Side-chain replacements in a minibinder against the HD domain of ribonuclease Y

The target is the HD domain of ribonuclease Y from Fusobacterium nucleatum subsp. nucleatum: VLTHSIEVAKIASTMAAEIGANVELAKRGGLLHDIGKVLVNEIETSHAIVGGEFIKKFGEKQDVINAVMAHHNEVEFETVEAILVQAADAVSAS

Our starting design is a helical minibinder of 89 residues: DFDKMMAELKKINDKFGNKKMSAKNKKKLAKEAKKVMKKYGVPEAAQEFGVNAMKLGLAKYRGDKKKQDAIFDAMTRALRRILELVAAN

Backbone model:
Amino acid sequence: VLTHSIEVAKIASTMAAEIGANVELAKRGGLLHDIGKVLVNEIETSHAIVGGEFIKKFGEKQDVINAVMAHHNEVEFETVEAILVQAADAVSAS
Amino acid sequence: DFDKMMAELKKINDKFGNKKMSAKNKKKLAKEAKKVMKKYGVPEAAQEFGVNAMKLGLAKYRGDKKKQDAIFDAMTRALRRILELVAAN
Repeated sequence: VLTHSIEVAKIASTMAAEIGANVELAKRGGLLHDIGKVLVNEIETSHAIVGGEFIKKFGEKQDVINAVMAHHNEVEFETVEAILVQAADAVSAS
Repeated sequence: DFDKMMAELKKINDKFGNKKMSAKNKKKLAKEAKKVMKKYGVPEAAQEFGVNAMKLGLAKYRGDKKKQDAIFDAMTRALRRILELVAAN
């Protein structure tokens, strides 16, 4: 989880820089996108939602919450940076 | 090629420029955009990126062609990069 999340953060932030988007938002969203996996066991359903709700409880910014919650298409994307996190996740997994 | 694909996607994007991004219109957009990207051999994950970016731009800037075009141009640059990275793996 940690190594993947670091790679996703790097890819997403690089793409954000290339298109003039918010690099820090993309980086943080990528770093936190799979945090829900450590909160649920082997069940893959809704780790995006669980992770987003978790970081929300700790006062995270809504744009970062959305990037985490939306990365499996279960919640509407609110920002380009959230979409870049999803793309970076797919690139990392390939 | 990529430029031809993006020209086709641009026509779809412009078609929906004044439409409300209701659930029905989002499905129509996704179907049309994915049909184009499949024709050009785009992997499914990159298709998802393209669809989501188009939906966001059209929903956020309904009726604002300048901003819709700006988002579409950003999508074009990001999609090209995604395809390069996927091909390198």

The target site is largely helical and hydrophobic, built around Met15, Ile19, Val80, Ile83, Leu84, Ala87 and Val91. Its polar residues include Asn73, Gln86 and Ser94, and the acidic Glu18, Glu76 and Glu78. However plausible they seem, the structures and binding effects here are all computed, not measured.

We compare each variant with the template, meaning the best design so far. The first template is the starting design, which the model cannot place reliably on the target.

1. We begin with Val86 to Leu, in binder helix 4, where the valine has no contacts we can trust. Predicted binding is about the same. The placement stays uncertain, so we learn little about the leucine, and we keep valine.

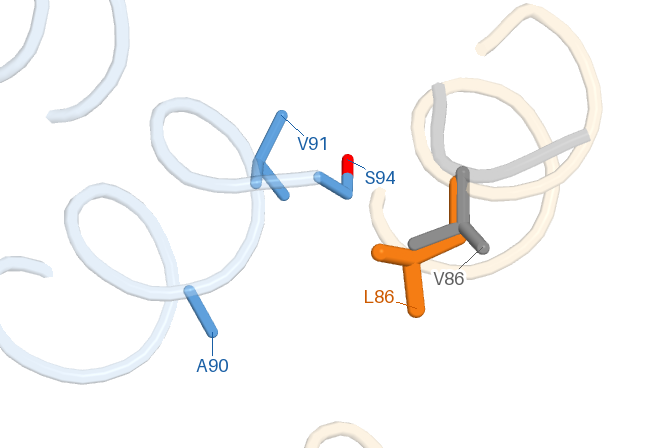
Val86 to Leu, with the old side chain gray, the new one orange, and target Ala90, Val91 and Ser94 blue. Throughout, dashed lines are the polar contacts of just the one model drawn; the discussion ignores those that don't recur across predictions.

2. Next is Asn52 to Tyr, in binder helix 3, again with no dependable contacts for the old residue. The replacement is predicted to impair binding. A bulky ring may be hard to accommodate, but neither complex is certain enough to show why. Asparagine stays.

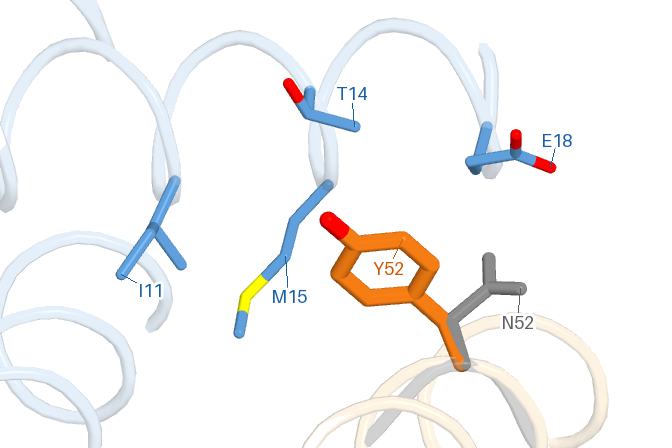
Asn52 to Tyr, with the old binder laid onto the new pose, and target Ile11, Thr14, Met15 and Glu18.

3. In the same helix we try Phe49 to Ile, still unable to say what the ring touches. Predicted affinity hardly moves. This variant has no well-defined position on the target either, and the template is unchanged.

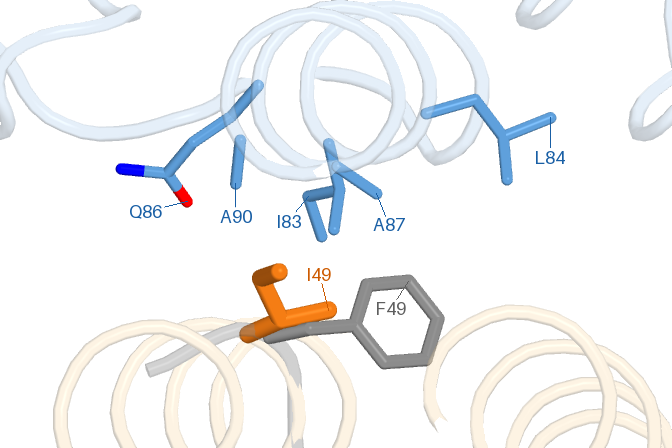
Phe49 to Ile, with target Ile83, Leu84, Gln86, Ala87 and Ala90.

4. One turn along comes Ala53 to Phe, where the alanine's partners are likewise unknown. Predicted binding is stronger, and this becomes the template. The binder now takes a definite position, with the ring against target Ile19 and Val80. A large nonpolar side chain probably anchors it by covering hydrophobic surface that alanine cannot reach.

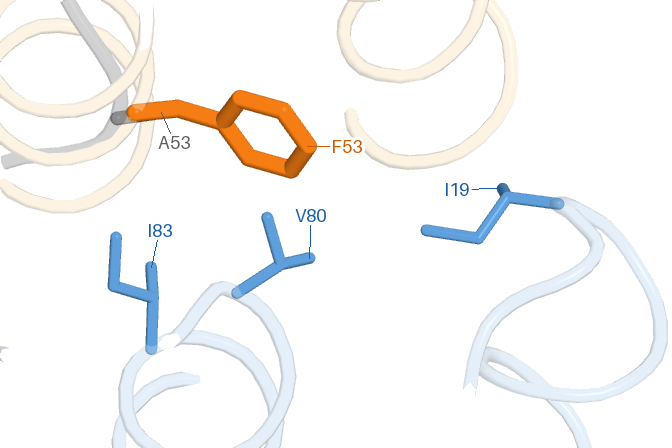
Ala53 to Phe, with target Ile19, Val80 and Ile83.

5. Now take Ala59 to Arg, further along helix 3, where alanine makes no lasting contact with the target. Predicted affinity rises, and we carry the arginine forward. It lies against target Glu76, forms a salt bridge with it, and hydrogen bonds to the backbone of target Phe77. Its length and positive charge appear well matched to this acidic loop.

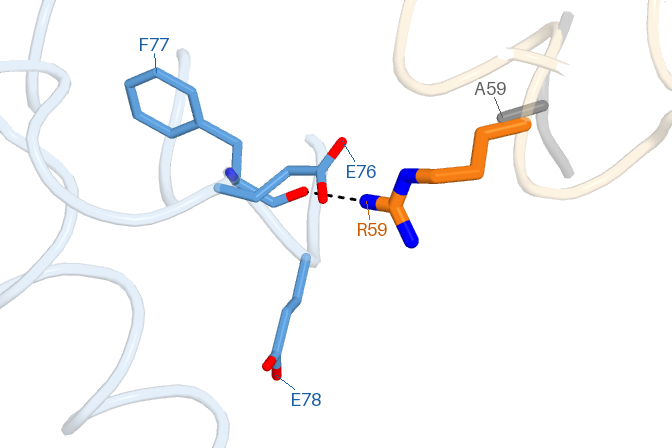
Ala59 to Arg, with target Glu76, Phe77 and Glu78.

6. We return to helix 4 for Val86 to Met. In this template the valine has no consistent target partner. The replacement is predicted to strengthen binding, and we keep it. Methionine meets target Ala90 and Val91, while binder Asn89 gains contact with target Ser94, including a hydrogen bond to its backbone. The longer side chain may help seat the end of the helix. We tried leucine on a template with no reliable placement, so the two are not directly comparable.

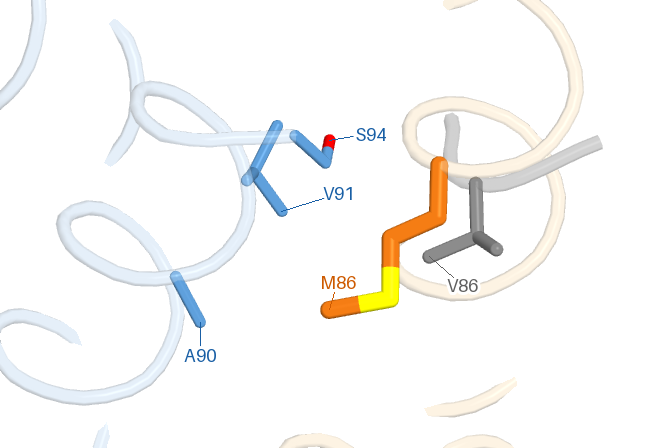
Val86 to Met, with target Ala90, Val91 and Ser94.

7. At the binder's last residue we make Asn89 to Val. The asparagine rests against target Ser94 and hydrogen bonds to its side chain, as well as to the backbone of target Val91 and Ser94. By the model, this variant is less likely to bind. Valine holds no stable contact, and binder Arg77 also loses its packing with target Ile19. Losing the amide's hydrogen bonds is the likely cost, so Asn89 remains.

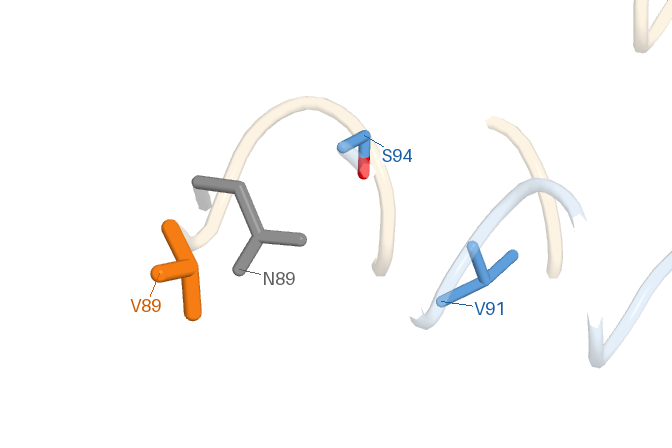
Asn89 to Val, with target Val91 and Ser94.

8. Arg77 to Glu reverses a charge in helix 4, where the arginine leans on target Ile19. Predicted affinity falls sharply. Glutamate only grazes that residue, binder Phe53 loses it, and binder Met86 loses target Val91. Repulsion from nearby target Glu18, together with the shorter reach, may shift the helix. We retain arginine.

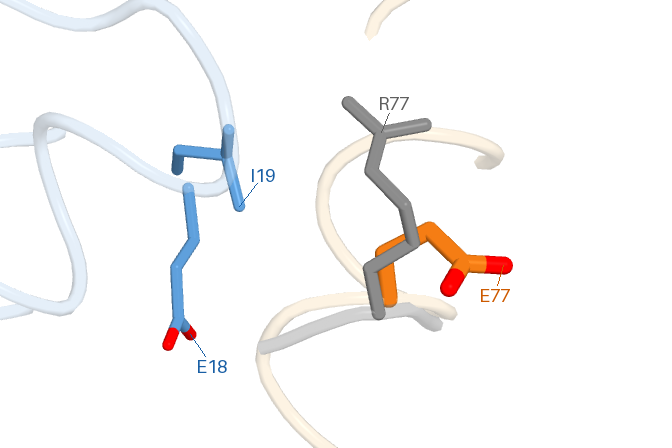
Arg77 to Glu, with target Glu18 and Ile19.

9. Here three replacements come together: Lys26 to Ser in helix 2, Phe49 to Val in helix 3, and Ile71 to Phe in helix 4. The lysine forms a salt bridge with target Glu76, the phenylalanine covers target Ile83, Leu84 and Ala87, and the isoleucine just brushes target Val80. The combination is predicted to improve binding and becomes the template. Ser26 gives up the salt bridge, Val49 sits against target Gln86 and Ala87, and Phe71 makes fuller contact with target Val80. Binder Phe53 trades target Ile19 for Ile83 and Leu84, and binder Glu48 gains a hydrogen bond to target Asn73. The smaller valine may make room for Phe53, but we cannot credit any one replacement.

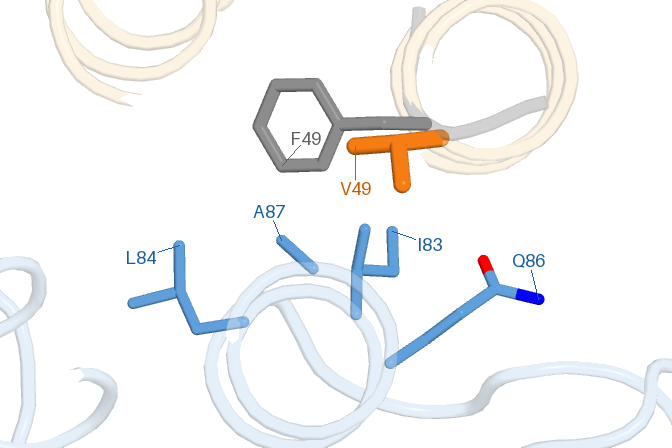
Phe49 to Val, with target Ile83, Leu84, Gln86 and Ala87.

10. Ser26 to Lys reverses one of those three, at a serine with no regular target contact. Predicted binding is essentially unchanged, and serine stays. The salt bridge to target Glu76 returns but seems to add little, perhaps because binder Arg59 already pairs with that charge. The previous gain therefore probably lies with one or both of the other replacements.

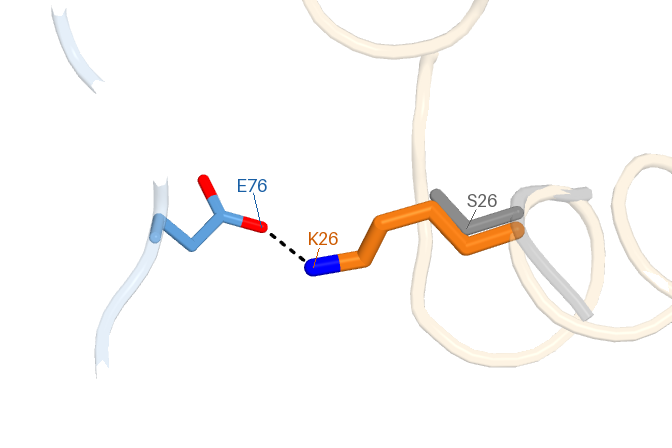
Ser26 to Lys, with target Glu76.

11. This variant combines Asn52 to Ser, Ala78 to Tyr and Ile82 to Val. The asparagine hydrogen bonds to target Asn73 and Gln86 and touches target Phe77 and Ile83. In helix 4, the alanine skims target Ile19 and Leu84, and the isoleucine fits against target Met15 and Ala87. Predicted binding is far weaker, and we keep none of the three. Ser52 retains the same partners and Tyr78 reaches target Ile19, but Val82 makes only faint contacts. Binder Phe53, Leu56 and Arg81 lose packing with target Leu84, Glu78 and Glu18, respectively. Tyrosine may wedge the surfaces apart while valine leaves a gap, though their effects cannot be separated.

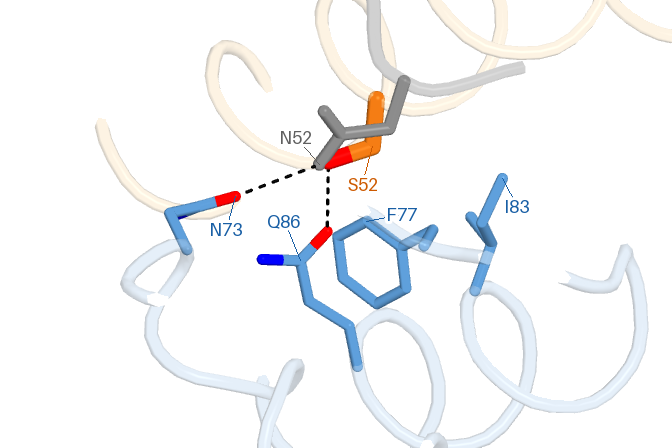
Asn52 to Ser, with target Asn73, Phe77, Ile83 and Gln86.

12. With Glu48 to Arg, we replace a helix 3 residue that hydrogen bonds to target Asn73. Predicted affinity holds about level. Arginine scarcely reaches target Asn73 and Gln86, which suggests that neither the hydrogen bond nor the charge matters much here. The template keeps glutamate.

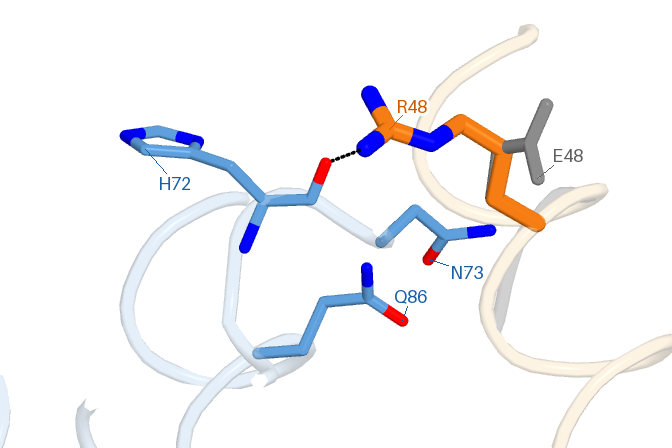
Glu48 to Arg, with target His72, Asn73 and Gln86.

13. Consider Val49 to Phe, Ala74 to Val and Met86 to Gln together. Val49 contacts target Gln86 and Ala87, Ala74 lightly touches target Ile19, and Met86 lies along target Val91 and Ser94. The set is predicted to weaken binding, so we leave it behind. Phe49 adds target Ala90, Val74 remains marginal, and Gln86 only brushes target Ala90 and Val91. Binder Leu85 gains target Met15, but binder Phe53 loses target Val80 and Leu84, and binder Glu48 loses its hydrogen bond. Crowding between the two rings and a polar group replacing methionine are both plausible causes.

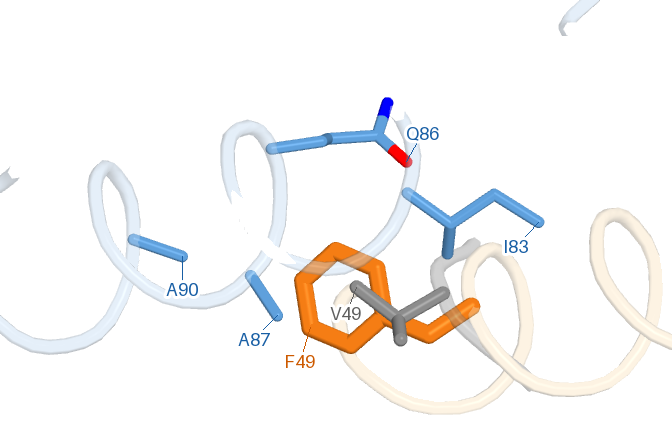
Val49 to Phe, with target Ile83, Gln86, Ala87 and Ala90.

14. Leu56 to Val shortens a helix 3 side chain that spans target Glu78, Thr79, Val80 and Ile83. Predicted affinity falls, and leucine stays. Valine touches target Phe77 and Ile83, and binder Glu48 loses its hydrogen bond to target Asn73. Valine is probably too short to cover the stretch where the target's loop joins its helix.

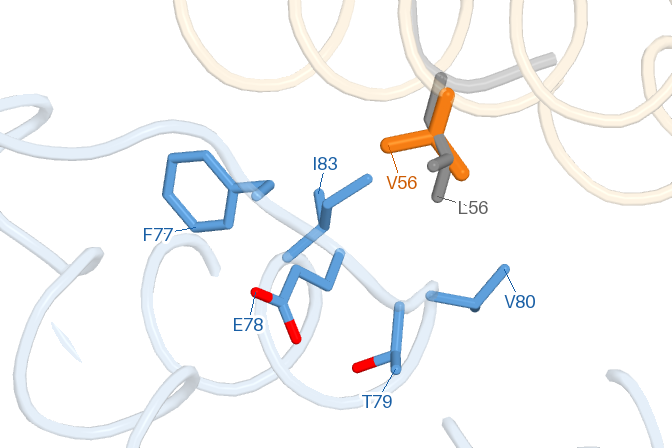
Leu56 to Val, with target Phe77, Glu78, Thr79, Val80 and Ile83.

15. Now we combine Phe53 to Leu, Leu85 to Val and Asn89 to Lys. The ring sits on target Val80, Ile83 and Leu84, Leu85 meets target Val91, and Asn89 hydrogen bonds to target Val91 and Ser94. The model makes this variant much less likely to bind, and the template stands. Leu53 keeps only target Ile83, Val85 still meets target Val91, and Lys89 touches target Ser94 without the hydrogen bonds. Reduced hydrophobic coverage and the missing amide probably both contribute, in unknown shares.

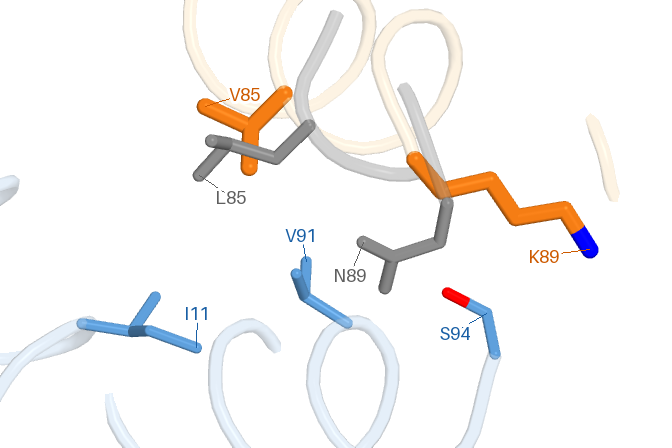
Asn89 to Lys and Leu85 to Val, with target Ile11, Val91 and Ser94.

16. Phe71 to Tyr adds a hydroxyl to a ring resting on target Val80. There is no clear change in predicted binding, so we keep phenylalanine. Tyrosine preserves the contact, suggesting that either ring serves. Binder Phe53 loses target Val80 and Leu84, and the contacts do not explain why that is tolerated.

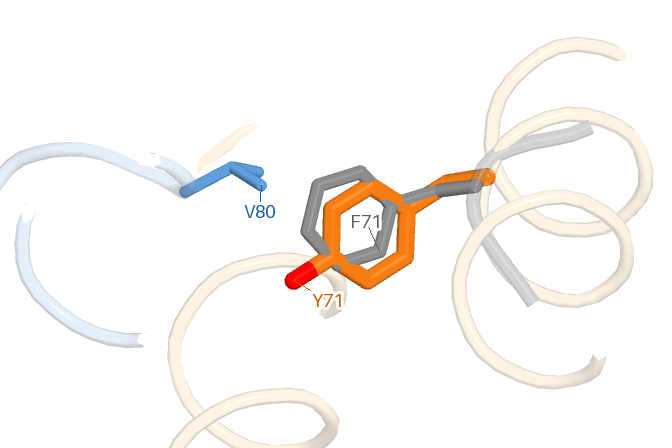
Phe71 to Tyr, with target Val80.

17. Another combination is Phe53 to Ala, Leu56 to Tyr and Ala78 to Ser. Phe53 covers target Val80, Ile83 and Leu84, Leu56 spans target Glu78 through Val80 plus Ile83, and Ala78 grazes target Ile19 and Leu84. Predicted affinity is about the same, and the template is retained. Ala53 and Ser78 make only slight contacts, while Tyr56 keeps all of leucine's partners. Binder Asn52 loses target Ile83, but binder Ala74, Met75 and Ile82 gain target Ile19, Val80 and Val91, respectively. This repacking, with the larger tyrosine, may compensate for the missing phenylalanine.

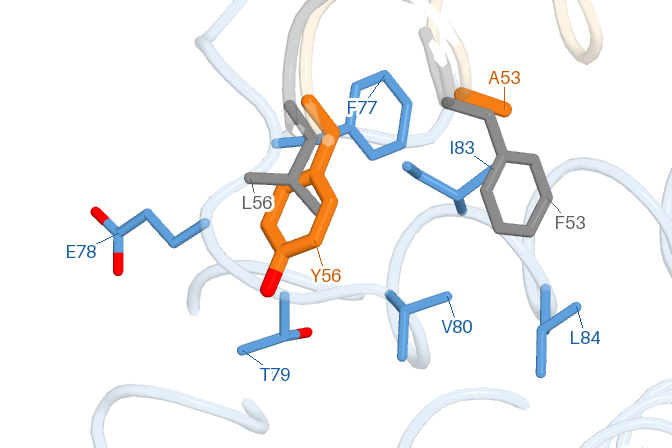
Leu56 to Tyr and Phe53 to Ala, with target Phe77 through Val80, Ile83 and Leu84.

18. In helix 4, Ile82 to Lys replaces the side chain lying against target Met15 and Ala87. This is predicted to impair binding severely, and isoleucine stays. Lysine touches target Ala87 and Val91 and hydrogen bonds to the former's backbone, but leaves target Met15. Binder Val49 and Met86 lose target Gln86 and Val91, respectively, and binder Asn89 loses its bond to the backbone of target Ser94. Burying a charge on this nonpolar surface probably costs more than the new hydrogen bond repays.

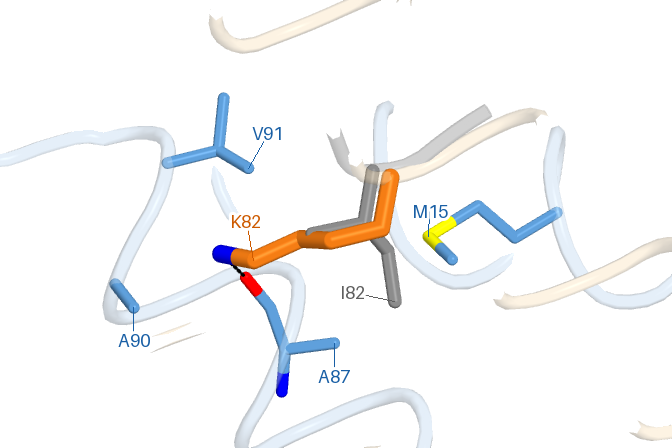
Ile82 to Lys, with target Met15, Ala87, Ala90 and Val91.

The best design overall is variant 9, with a confidently modelled interface and far stronger predicted binding than the start. It carries Lys26 to Ser, Phe49 to Val, Ala53 to Phe, Ala59 to Arg, Ile71 to Phe and Val86 to Met.

Here is its sequence: DFDKMMAELKKINDKFGNKKMSAKNSKKLAKEAKKVMKKYGVPEAAQEVGVNFMKLGLRKYRGDKKKQDAFFDAMTRALRRILELMAAN

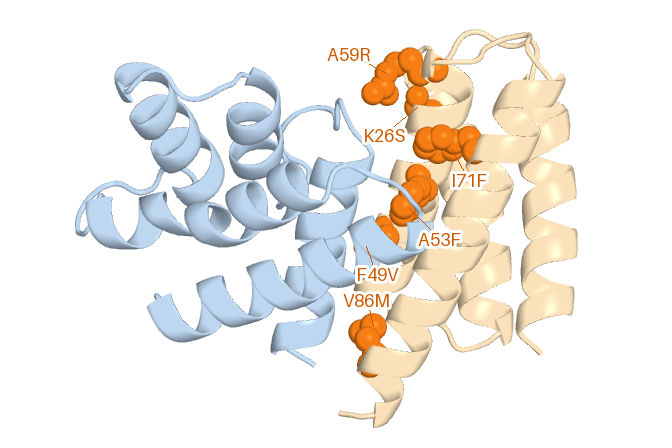
The whole final complex, with the target pale blue, the binder pale orange, and side chains that differ from the start as orange spheres.

So what does this target want? The predictions favor broad hydrophobic coverage from binder helices 3 and 4. Binder Phe53 and Leu56 cover the patch around target Val80 and Ile83, binder Ile82 fits against target Met15 and Ala87, and binder Met86 reaches target Val91. A small side chain at binder position 49 and a ring at 71 are favored when introduced together, while the ring at 53 appears dispensable if its neighbors compensate.

Around that core, the predictions favor binder Arg59 beside target Glu76, binder Arg77 near target Ile19, whose backbone it hydrogen bonds to in the final model, and the amide of binder Asn89 at target Val91 and Ser94. Binder Asn52 adds hydrogen bonds and binder Arg81 pairs with target Glu18, though their individual worth is less clear. Binder positions 26 and 48 tolerate the changes tried. On the binder, the model argues against a charge at 82, an acid at 77, a shorter side chain at 56, loss of hydrogen bonding at 89 and, more tentatively, bulky rings at 52 or 78.